The binder was modelled against a largely hydrophobic strand surface on cobalt-precorrin-6y C5-methyltransferase from Enterobacteriaceae, an enzyme of cobalamin (vitamin B12) biosynthesis. Exposed tryptophan, leucine and proline side chains give this surface its greasy character, while histidine and several arginines add polar and charged points along it and around its edge. Every structure described here was modelled, and every binding outcome is a prediction drawn from those models of target and binder, not a measurement.

Target sequence: MIPGISAVQYLCARAGIDMNDMWLTSSHGRAVSFDALAAHRKVAMVTDGRCGPREIAAQLMARGKGHRWMVIGENLAMENERIHWLPVSAVEDEYEMNAVVILDER

Starting binder sequence: MSKEEIRRRVLALLEKTEDPKNRELIRRFLEIVDKAESVEDIRRIGVKYLSNVPVKNPAAVPRNLSEILYP

Modelled complex:
């Protein structure tokens, strides 16, 4: 398991996502506003259980960003690692420990 | 988008893919397309399949297949 910035770097490498112009954030403390998250074209974060991919997707949908892509890295670097490529509007599941990248385009 | 259009795009991806592991992943995805009764089922079953693929470079083929499902 690789939490934090290392998890985001790992996910990007596995998913073939360049980190140029990427806004790196975290859901800990809830300091990040969903308005600010929606304003950035390329965002990455580690979720902390209170605010996971489904909640982030719902907040982006509320702001008209359902066409963005969410790349979800579940259980990164573990035997049961899963990597999901979904439109924000198709994110319906709950996920185990994860990091996400949100892309304005594919 | 129809089941037939999805099938056509998956076949096109298979034809331009050279890596044997990636070709096998696409063939298994094509079986899902052929067995499914609707586009809705292809998306539901296909997304679950793609999320469980243990590939060393998942950005290329799983991403391309997801883009076919959600154009």

The starting binder, a 71-residue minibinder, used its third and fourth helices and the loops beside them. From helix 3, binder V47 packed on target L86, S51 on H84, and N52 hydrogen-bonded to R82. In the following loop, the backbone of V55 hydrogen-bonded to R14. Helix 4 supplied R63 against W85, S66 against W69 and W85, E67 against W69, and Y70 against P87 and A90. The S66 side chain also hydrogen-bonded to the backbone of W85, and the Y70 backbone to R106. This design was the first parent.

## Candidate 1: R63->Y

The substitution placed tyrosine at the start of binder helix 4, and it was disfavored by the calculation. In the parent, R63 lay against target W85. The model gave no dependable placement for Y63, so its new contacts cannot be read. Tyrosine can also pack on tryptophan, so the loss may reflect the missing positive charge. The parent was kept.

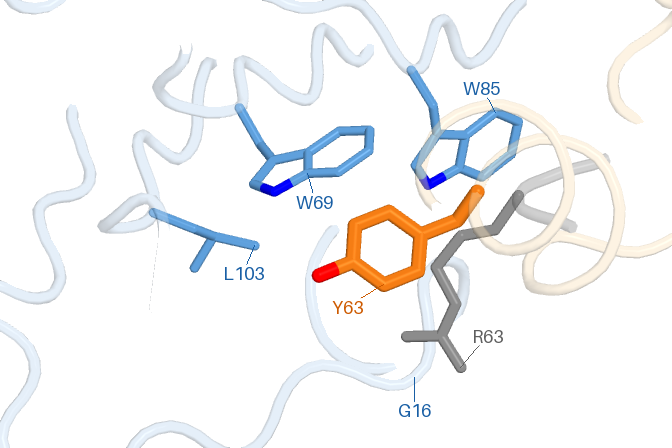
Close-up of R63->Y near target W69 and W85, with the old side chain in gray, the new one in orange and target residues in blue. These views use one predicted model apiece and draw its polar contacts as dashes; the text follows the consensus of the predictions, so the two can differ.

## Candidate 2: S66->A + E67->D

These neighboring helix 4 substitutions, tested together, gave a predicted loss, and neither was carried forward. S66 had packed on target W69 and W85 and hydrogen-bonded through its side chain to the W85 backbone; E67 had packed on W69. Neither replacement was placed reliably. Alanine cannot make the serine's side-chain hydrogen bond, and aspartate is shorter than glutamate, so either change could have contributed. The pair does not show which mattered.

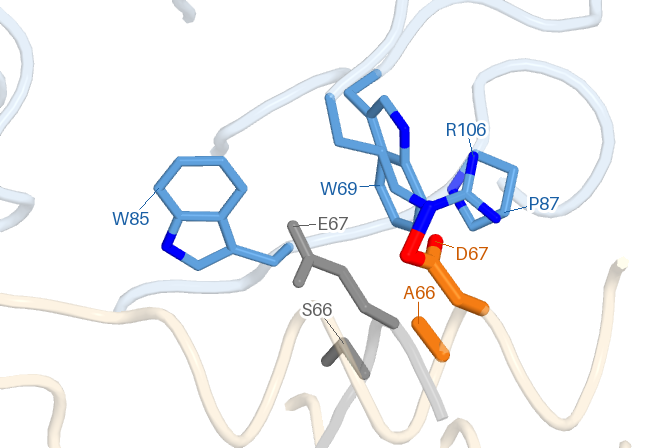
Close-up of S66->A and E67->D beside target W69, W85 and P87.

## Candidate 3: S51->L

With leucine at position 51, near the end of binder helix 3, the design was expected to be a weaker binder. The parent's serine packed on target H84. No trustworthy position emerged for L51. The likeliest reading is one of size: leucine is much bulkier than serine and may not have fitted the space beside the histidine. Serine stayed in the parent.

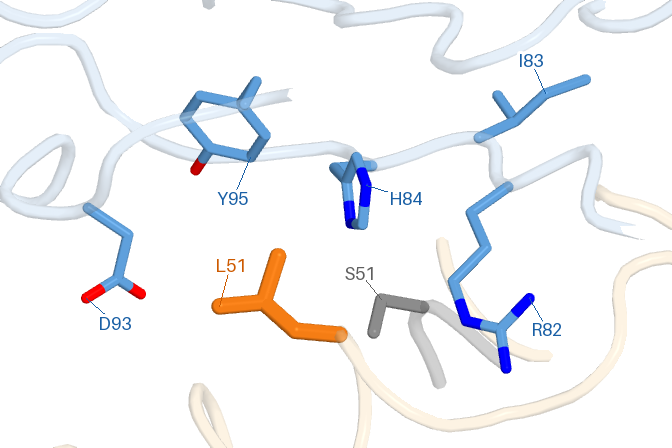
Close-up of S51->L near target R82, I83 and H84.

## Candidate 4: Y70->I

Predicted binding was reduced when isoleucine replaced the tyrosine near the end of helix 4. Y70 had packed on target P87 and A90, while its backbone hydrogen-bonded to R106. The contacts of I70 could not be resolved. Isoleucine keeps the hydrophobic character but lacks the aromatic ring, which suggests that the ring's broad surface was useful here. The parent again remained unchanged.

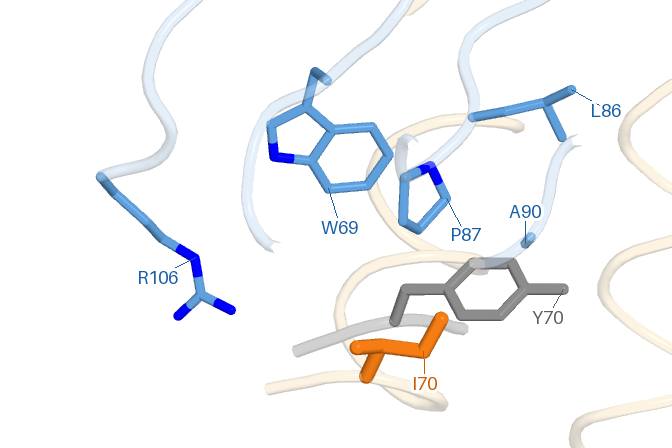
Close-up of Y70->I near target L86, P87, A90 and R106.

## Candidate 5: P71->R

Arginine at the binder's last residue was favored by the calculation, and this candidate became the parent. The original proline had made only slight contact with target R106. In the new model, the R71 side chain hydrogen-bonded to the backbone of H67 and packed on W69. Neighboring Y70 also gained packing on L86. Arginine's long, polar side chain probably helped by reaching a part of the target that proline could not.

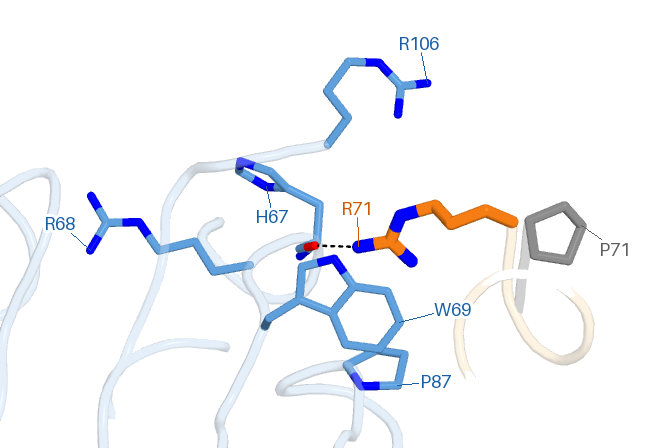
Close-up of P71->R near target H67, W69 and R106.

## Candidate 6: L50->R + R71->K

This candidate combined a charged residue in helix 3 with a lysine at the new C-terminal arginine, and it suffered a large predicted loss. L50 had only grazed target I83, whereas R71 held the H67 backbone and packed on W69. Neither new side chain had a dependable pose. Putting a charge in place of leucine is a drastic change, while lysine at least preserves the charge of arginine. Even so, the loss cannot be divided between them. Both substitutions were dropped.

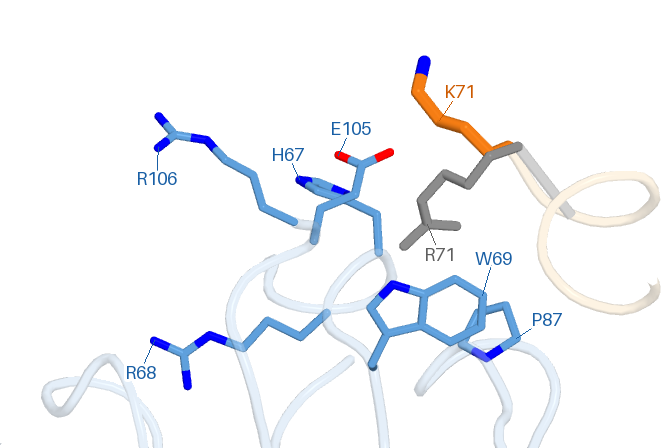
Close-up of the R71->K part of the candidate, near target H67, W69, E105 and R106.

## Candidate 7: R71->E

Reversing the charge at the C-terminus made the candidate an expected weaker binder than the parent. R71 had hydrogen-bonded to the backbone of target H67 and packed on W69; no reliable contacts could be assigned to E71. Glutamate is shorter than arginine and carries the opposite charge, so it was probably a poor substitute for that pair of interactions. R71 was retained.

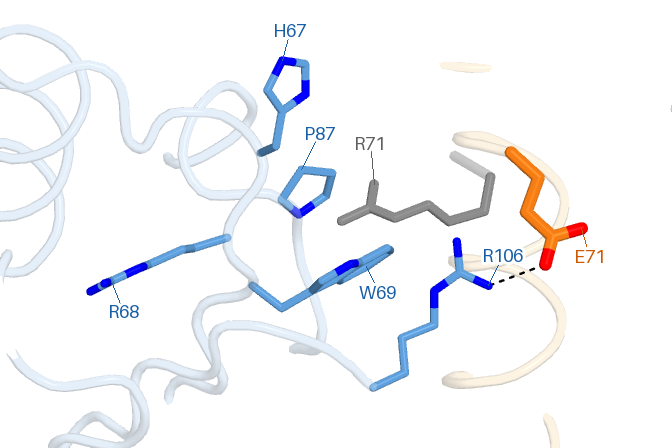
Close-up of R71->E near target H67, R68, W69 and R106.

## Candidate 8: S51->D

Aspartate at position 51 of helix 3 was strongly disfavored by the calculation. The parent's S51 packed on target H84, and the model offered no confident view of what D51 did instead. Aspartate is larger than serine and brings a negative charge, and a snug, uncharged contact may tolerate neither. The parent kept its serine.

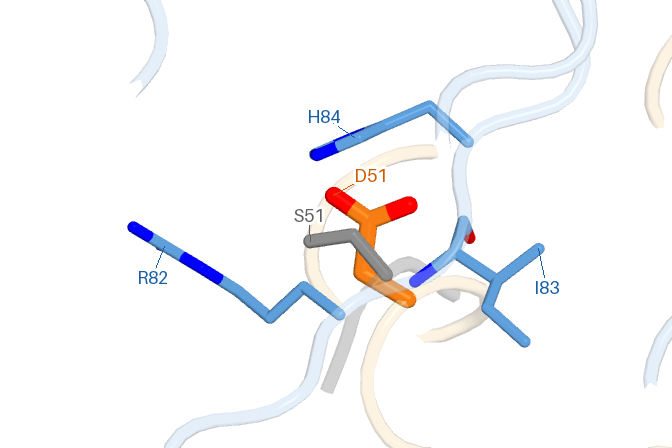
Close-up of S51->D near target R82, I83 and H84.

## Candidate 9: V47->D + A59->L

The modelled interface improved with this pair, one substitution in helix 3 and one in the loop before helix 4, and both entered the parent. V47 had packed on target L86. D47 kept that contact, packed on H84 and hydrogen-bonded to it. A59 had scarcely met R14, whereas L59 packed on both R14 and I83. Y70 also gained packing on W69. A polar partner for the histidine and a larger hydrophobic side chain in the loop both look plausible as causes, but the pair leaves their shares unknown.

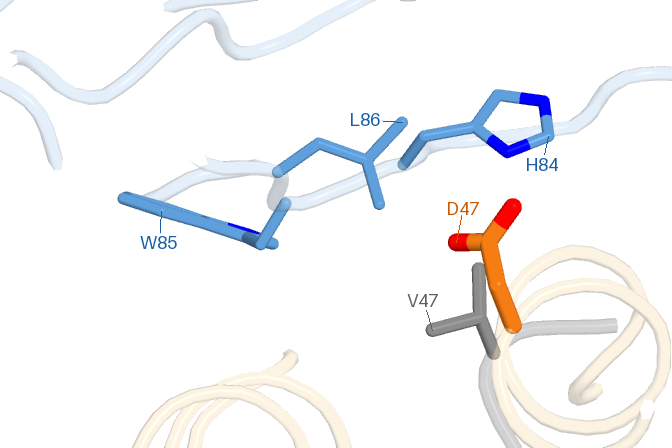
Close-up of the V47->D part of the candidate, near target H84, W85 and L86.

## Candidate 10: V53->S

Swapping valine for serine in the loop after helix 3 left predicted binding essentially unchanged, and the parent was not replaced. Neither V53 nor S53 had a lasting contact with the target. Nearby, binder N57 gained a hydrogen bond to R14 and packing on it, and L59 gained a backbone-to-backbone hydrogen bond with R14, while V55 lost its packing there. A position facing no target residue would be expected to matter little to binding.

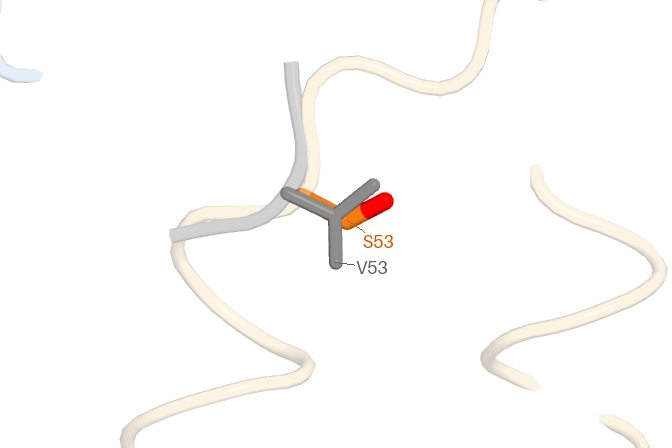
Close-up of V53->S, with no target residue close enough to be drawn.

## Candidate 11: D47->Y

A large predicted loss followed when tyrosine replaced the aspartate in helix 3. On contacts alone this is surprising. D47 had hydrogen-bonded to target H84 and packed on H84 and L86; Y47 preserved all of that and added a hydrogen bond to Y95 and packing on E92. S51 gained a hydrogen bond to H84 but lost its backbone-to-backbone bond with I83. That one loss hardly accounts for the size of the effect, which the contacts leave unexplained. D47 stayed.

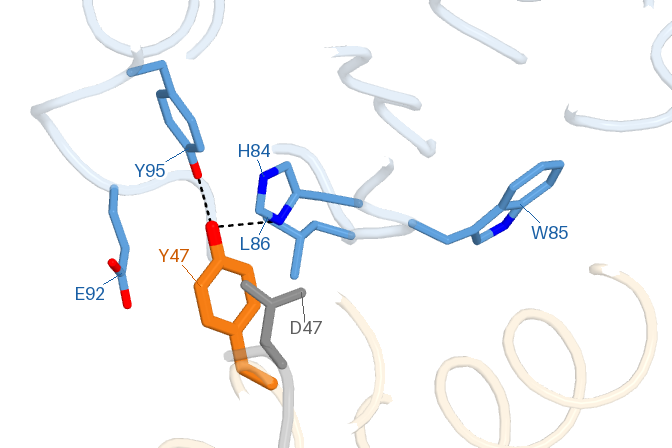
Close-up of D47->Y near target H84, L86, E92 and Y95.

## Candidate 12: R63->I

Isoleucine at the start of helix 4 was expected to make a much weaker binder. The parent's R63 packed on target W85, and the model did not settle on a credible position for I63. Isoleucine, like the tyrosine tried earlier at this position, is uncharged. The two results together suggest that hydrophobic contact alone did not replace what arginine provided. Arginine remained in the parent.

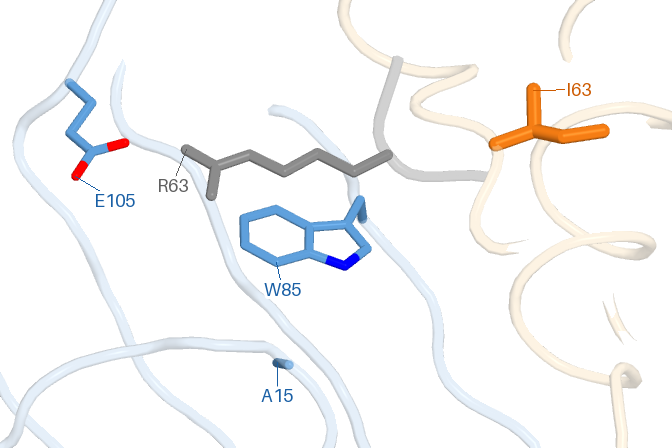
Close-up of R63->I, with the variant laid onto the parent's pose, near target A15, W85 and E105.

## Candidate 13: Y70->F + R71->E

These two substitutions at the binder's C-terminal end were together strongly disfavored by the calculation. Y70 had packed on target W69, L86, P87 and A90, and R71 had bonded to the H67 backbone and packed on W69. Neither replacement could be placed with confidence. R71->E alone had already reduced predicted binding in an earlier parent, so charge reversal probably contributed. Phenylalanine keeps the ring and lacks only the hydroxyl, and its own effect was not isolated. The parent was unaltered.

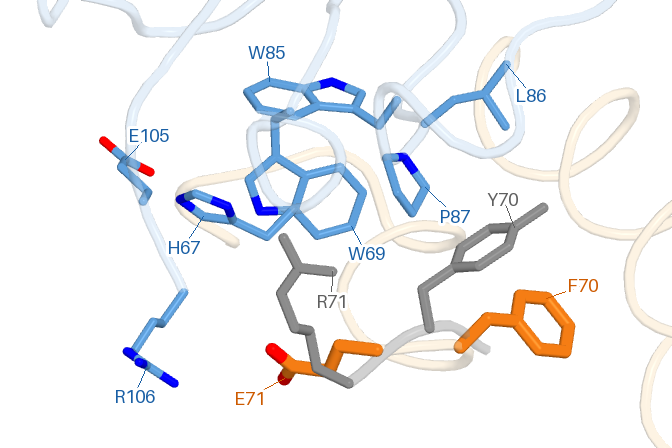
Close-up of Y70->F and R71->E, with the variant laid onto the parent's pose, near target H67, W69, L86 and P87.

## Candidate 14: L59->V

Shortening the loop leucine to valine brought a severe predicted loss. L59 had packed on target R14 and I83, but the contacts of V59 were too uncertain to interpret. Both residues are hydrophobic, so the difference points to size: valine, shorter by one carbon, may not have reached the same surface. The result supports leucine over valine here, although it does not measure leucine against the original alanine. L59 was kept.

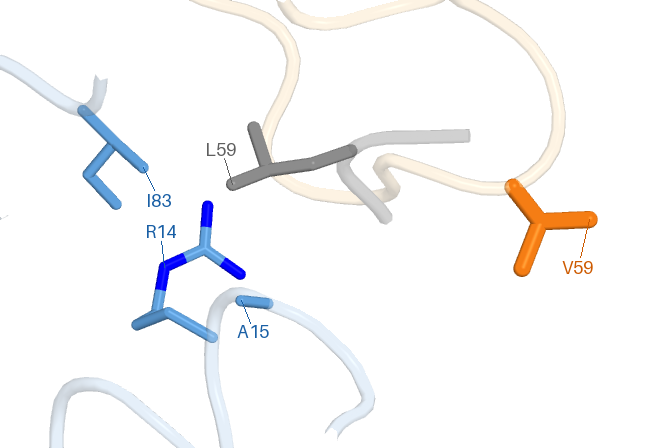
Close-up of L59->V, with the variant laid onto the parent's pose, near target R14, A15 and I83.

## Candidate 15: L50->F

Phenylalanine at position 50 in helix 3 lowered predicted binding. L50 had barely reached target I83, and F50 made no lasting contact at all. Around it, the K48 backbone gained a hydrogen bond to R82, S51 gained one to R82, and P62 packed on I83. Against these, D47 lost its packing on L86, S51 on H84 and E67 on W69. The larger ring may have disturbed neighbors that mattered more than position 50 itself. Leucine stayed in the parent.

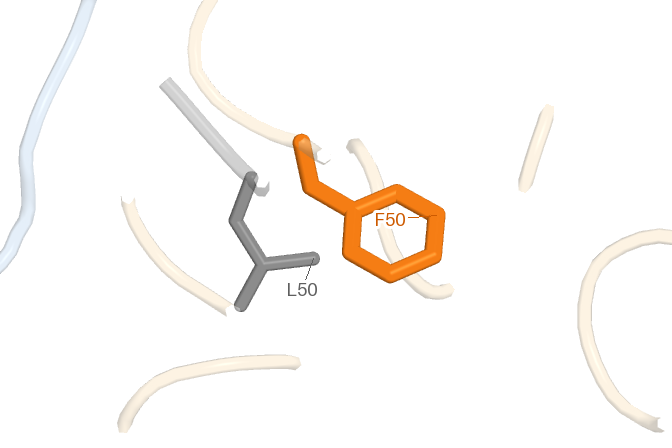
Close-up of L50->F, with no target residue close enough to be drawn.

## Candidate 16: R71->P

Restoring the original proline at the C-terminus caused the modelled interface to deteriorate. The parent's R71 had bonded through its side chain to the target's H67 backbone and packed on W69, and P71 made no stable contact. Proline is short and has no polar side-chain group to replace arginine's hydrogen bond. The parent therefore kept R71.

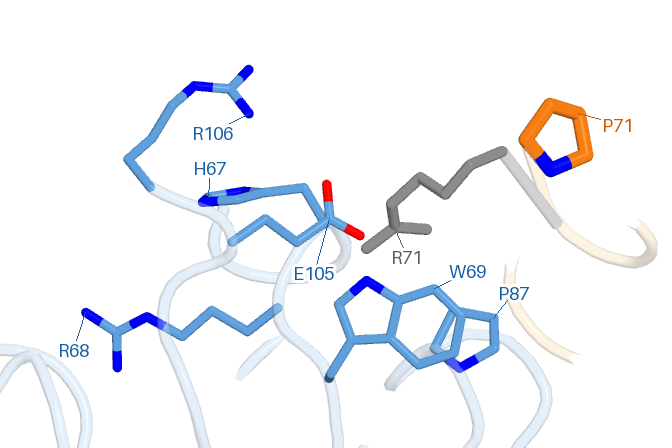
Close-up of R71->P near target H67, W69, E105 and R106.

## Candidate 17: S51->M

Methionine in place of the helix 3 serine produced a large predicted loss. In the parent, S51 packed on target H84 and shared a backbone-to-backbone hydrogen bond with I83. M51 could not be located reliably. Methionine is flexible but still much longer than serine, so crowding beside the histidine is again a reasonable inference. Serine was retained.

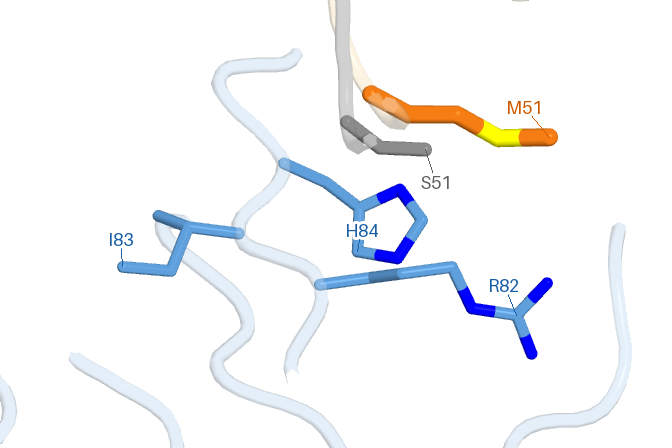
Close-up of S51->M near target R82, I83 and H84.

## Candidate 18: D47->F + S66->L

This pair, replacing one polar residue in helix 3 and another in helix 4 with hydrophobic ones, was expected to bind far more weakly. D47 had hydrogen-bonded to target H84 and packed on H84 and L86. S66 had packed on W85 and hydrogen-bonded to its backbone. The new side chains lacked a dependable pose. Neither can form the side-chain hydrogen bond it displaced, which may explain part of the loss, but the two effects remain entangled. Neither substitution was adopted.

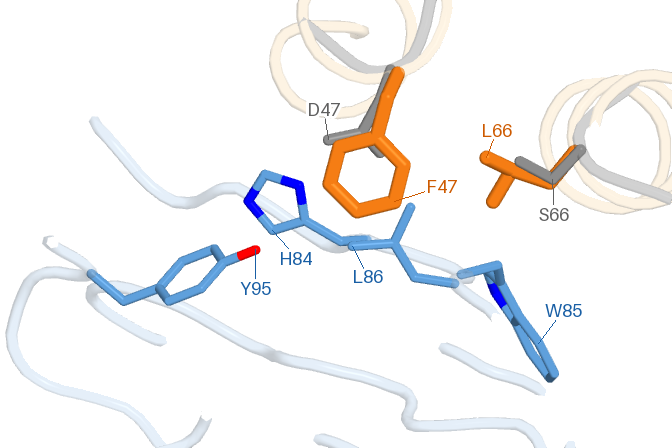
Close-up of D47->F and S66->L, with the variant laid onto the parent's pose, near target H84, W85 and L86.

## Candidate 19: S66->Y

Tyrosine at position 66 in helix 4 gave a large predicted gain, and the candidate became the parent. S66 had packed on target W85 and hydrogen-bonded to its backbone. Y66 gave up that hydrogen bond but packed on H84, W85 and L86, while D47 lost its packing on L86. The broad aromatic side chain probably more than repaid the lost bond by covering more of this hydrophobic, aromatic patch.

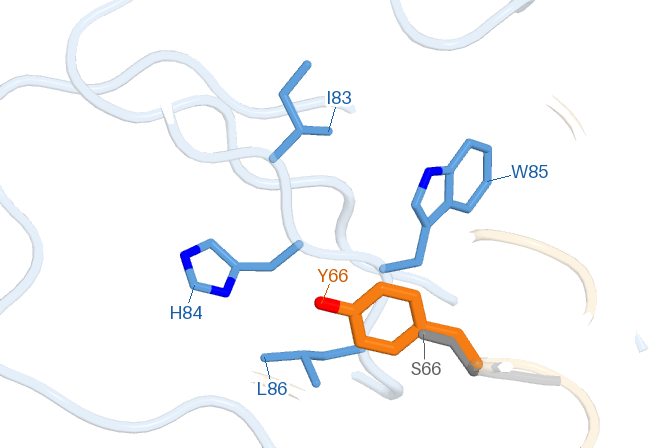
Close-up of S66->Y near target H84, W85 and L86.

## Final design and what the target favors

Candidate 19 was the best design overall. It combined V47->D, A59->L, S66->Y and P71->R, and was predicted to bind far more strongly than the starting design.

Final binder sequence: MSKEEIRRRVLALLEKTEDPKNRELIRRFLEIVDKAESVEDIRRIGDKYLSNVPVKNPLAVPRNLYEILYR

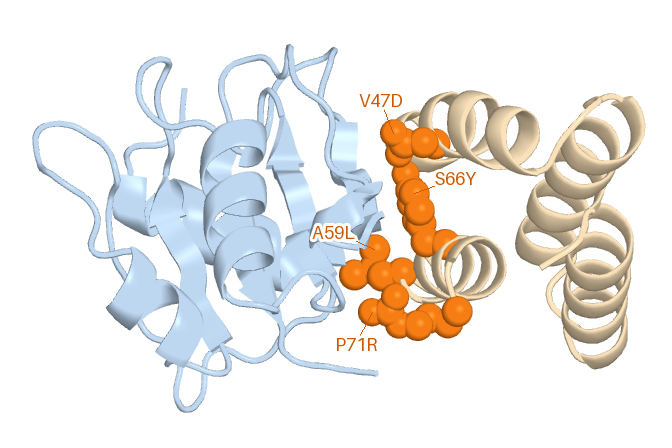
The whole final complex, with the target in pale blue, the binder in pale orange and the side chains that differ from the start as orange spheres.

The predictions favor a binder that covers the W69 and H84–P87 surface with aromatic side chains from helix 4. Y66 spread over H84, W85 and L86, and Y70 over W69, L86, P87 and A90. Isoleucine was a poor replacement for Y70; phenylalanine was tested only alongside a harmful charge reversal, so the value of the hydroxyl remains open.

Arginine was favored at both ends of helix 4's contact region. In the final model, R63 packed on W85 and formed a salt bridge with E105, and neither tyrosine nor isoleucine served in its place. R71 hydrogen-bonded to the backbones of H67 and E105 and packed on W69 and R106. Proline and glutamate were worse there, while lysine was never tested alone.

On helix 3, position 51 called for a small, uncharged side chain beside H84: leucine, methionine and aspartate all lowered predicted binding. Aspartate at 47 suited H84 as a hydrogen-bonding partner, and tyrosine there was much worse despite its many contacts. The gain from V47->D was never separated from that of A59->L. In the loop, L59 packed on R14, and shortening it to valine was costly.

Position 50 was best left as leucine, although its contacts explain little, and position 53 tolerated serine. E67 packed on W69 in the final model, but its importance was not isolated. For this target, the predictions advise against bulk or charge at position 51, loss of arginine at 63 or 71, and the assumption that more contacts always mean stronger binding.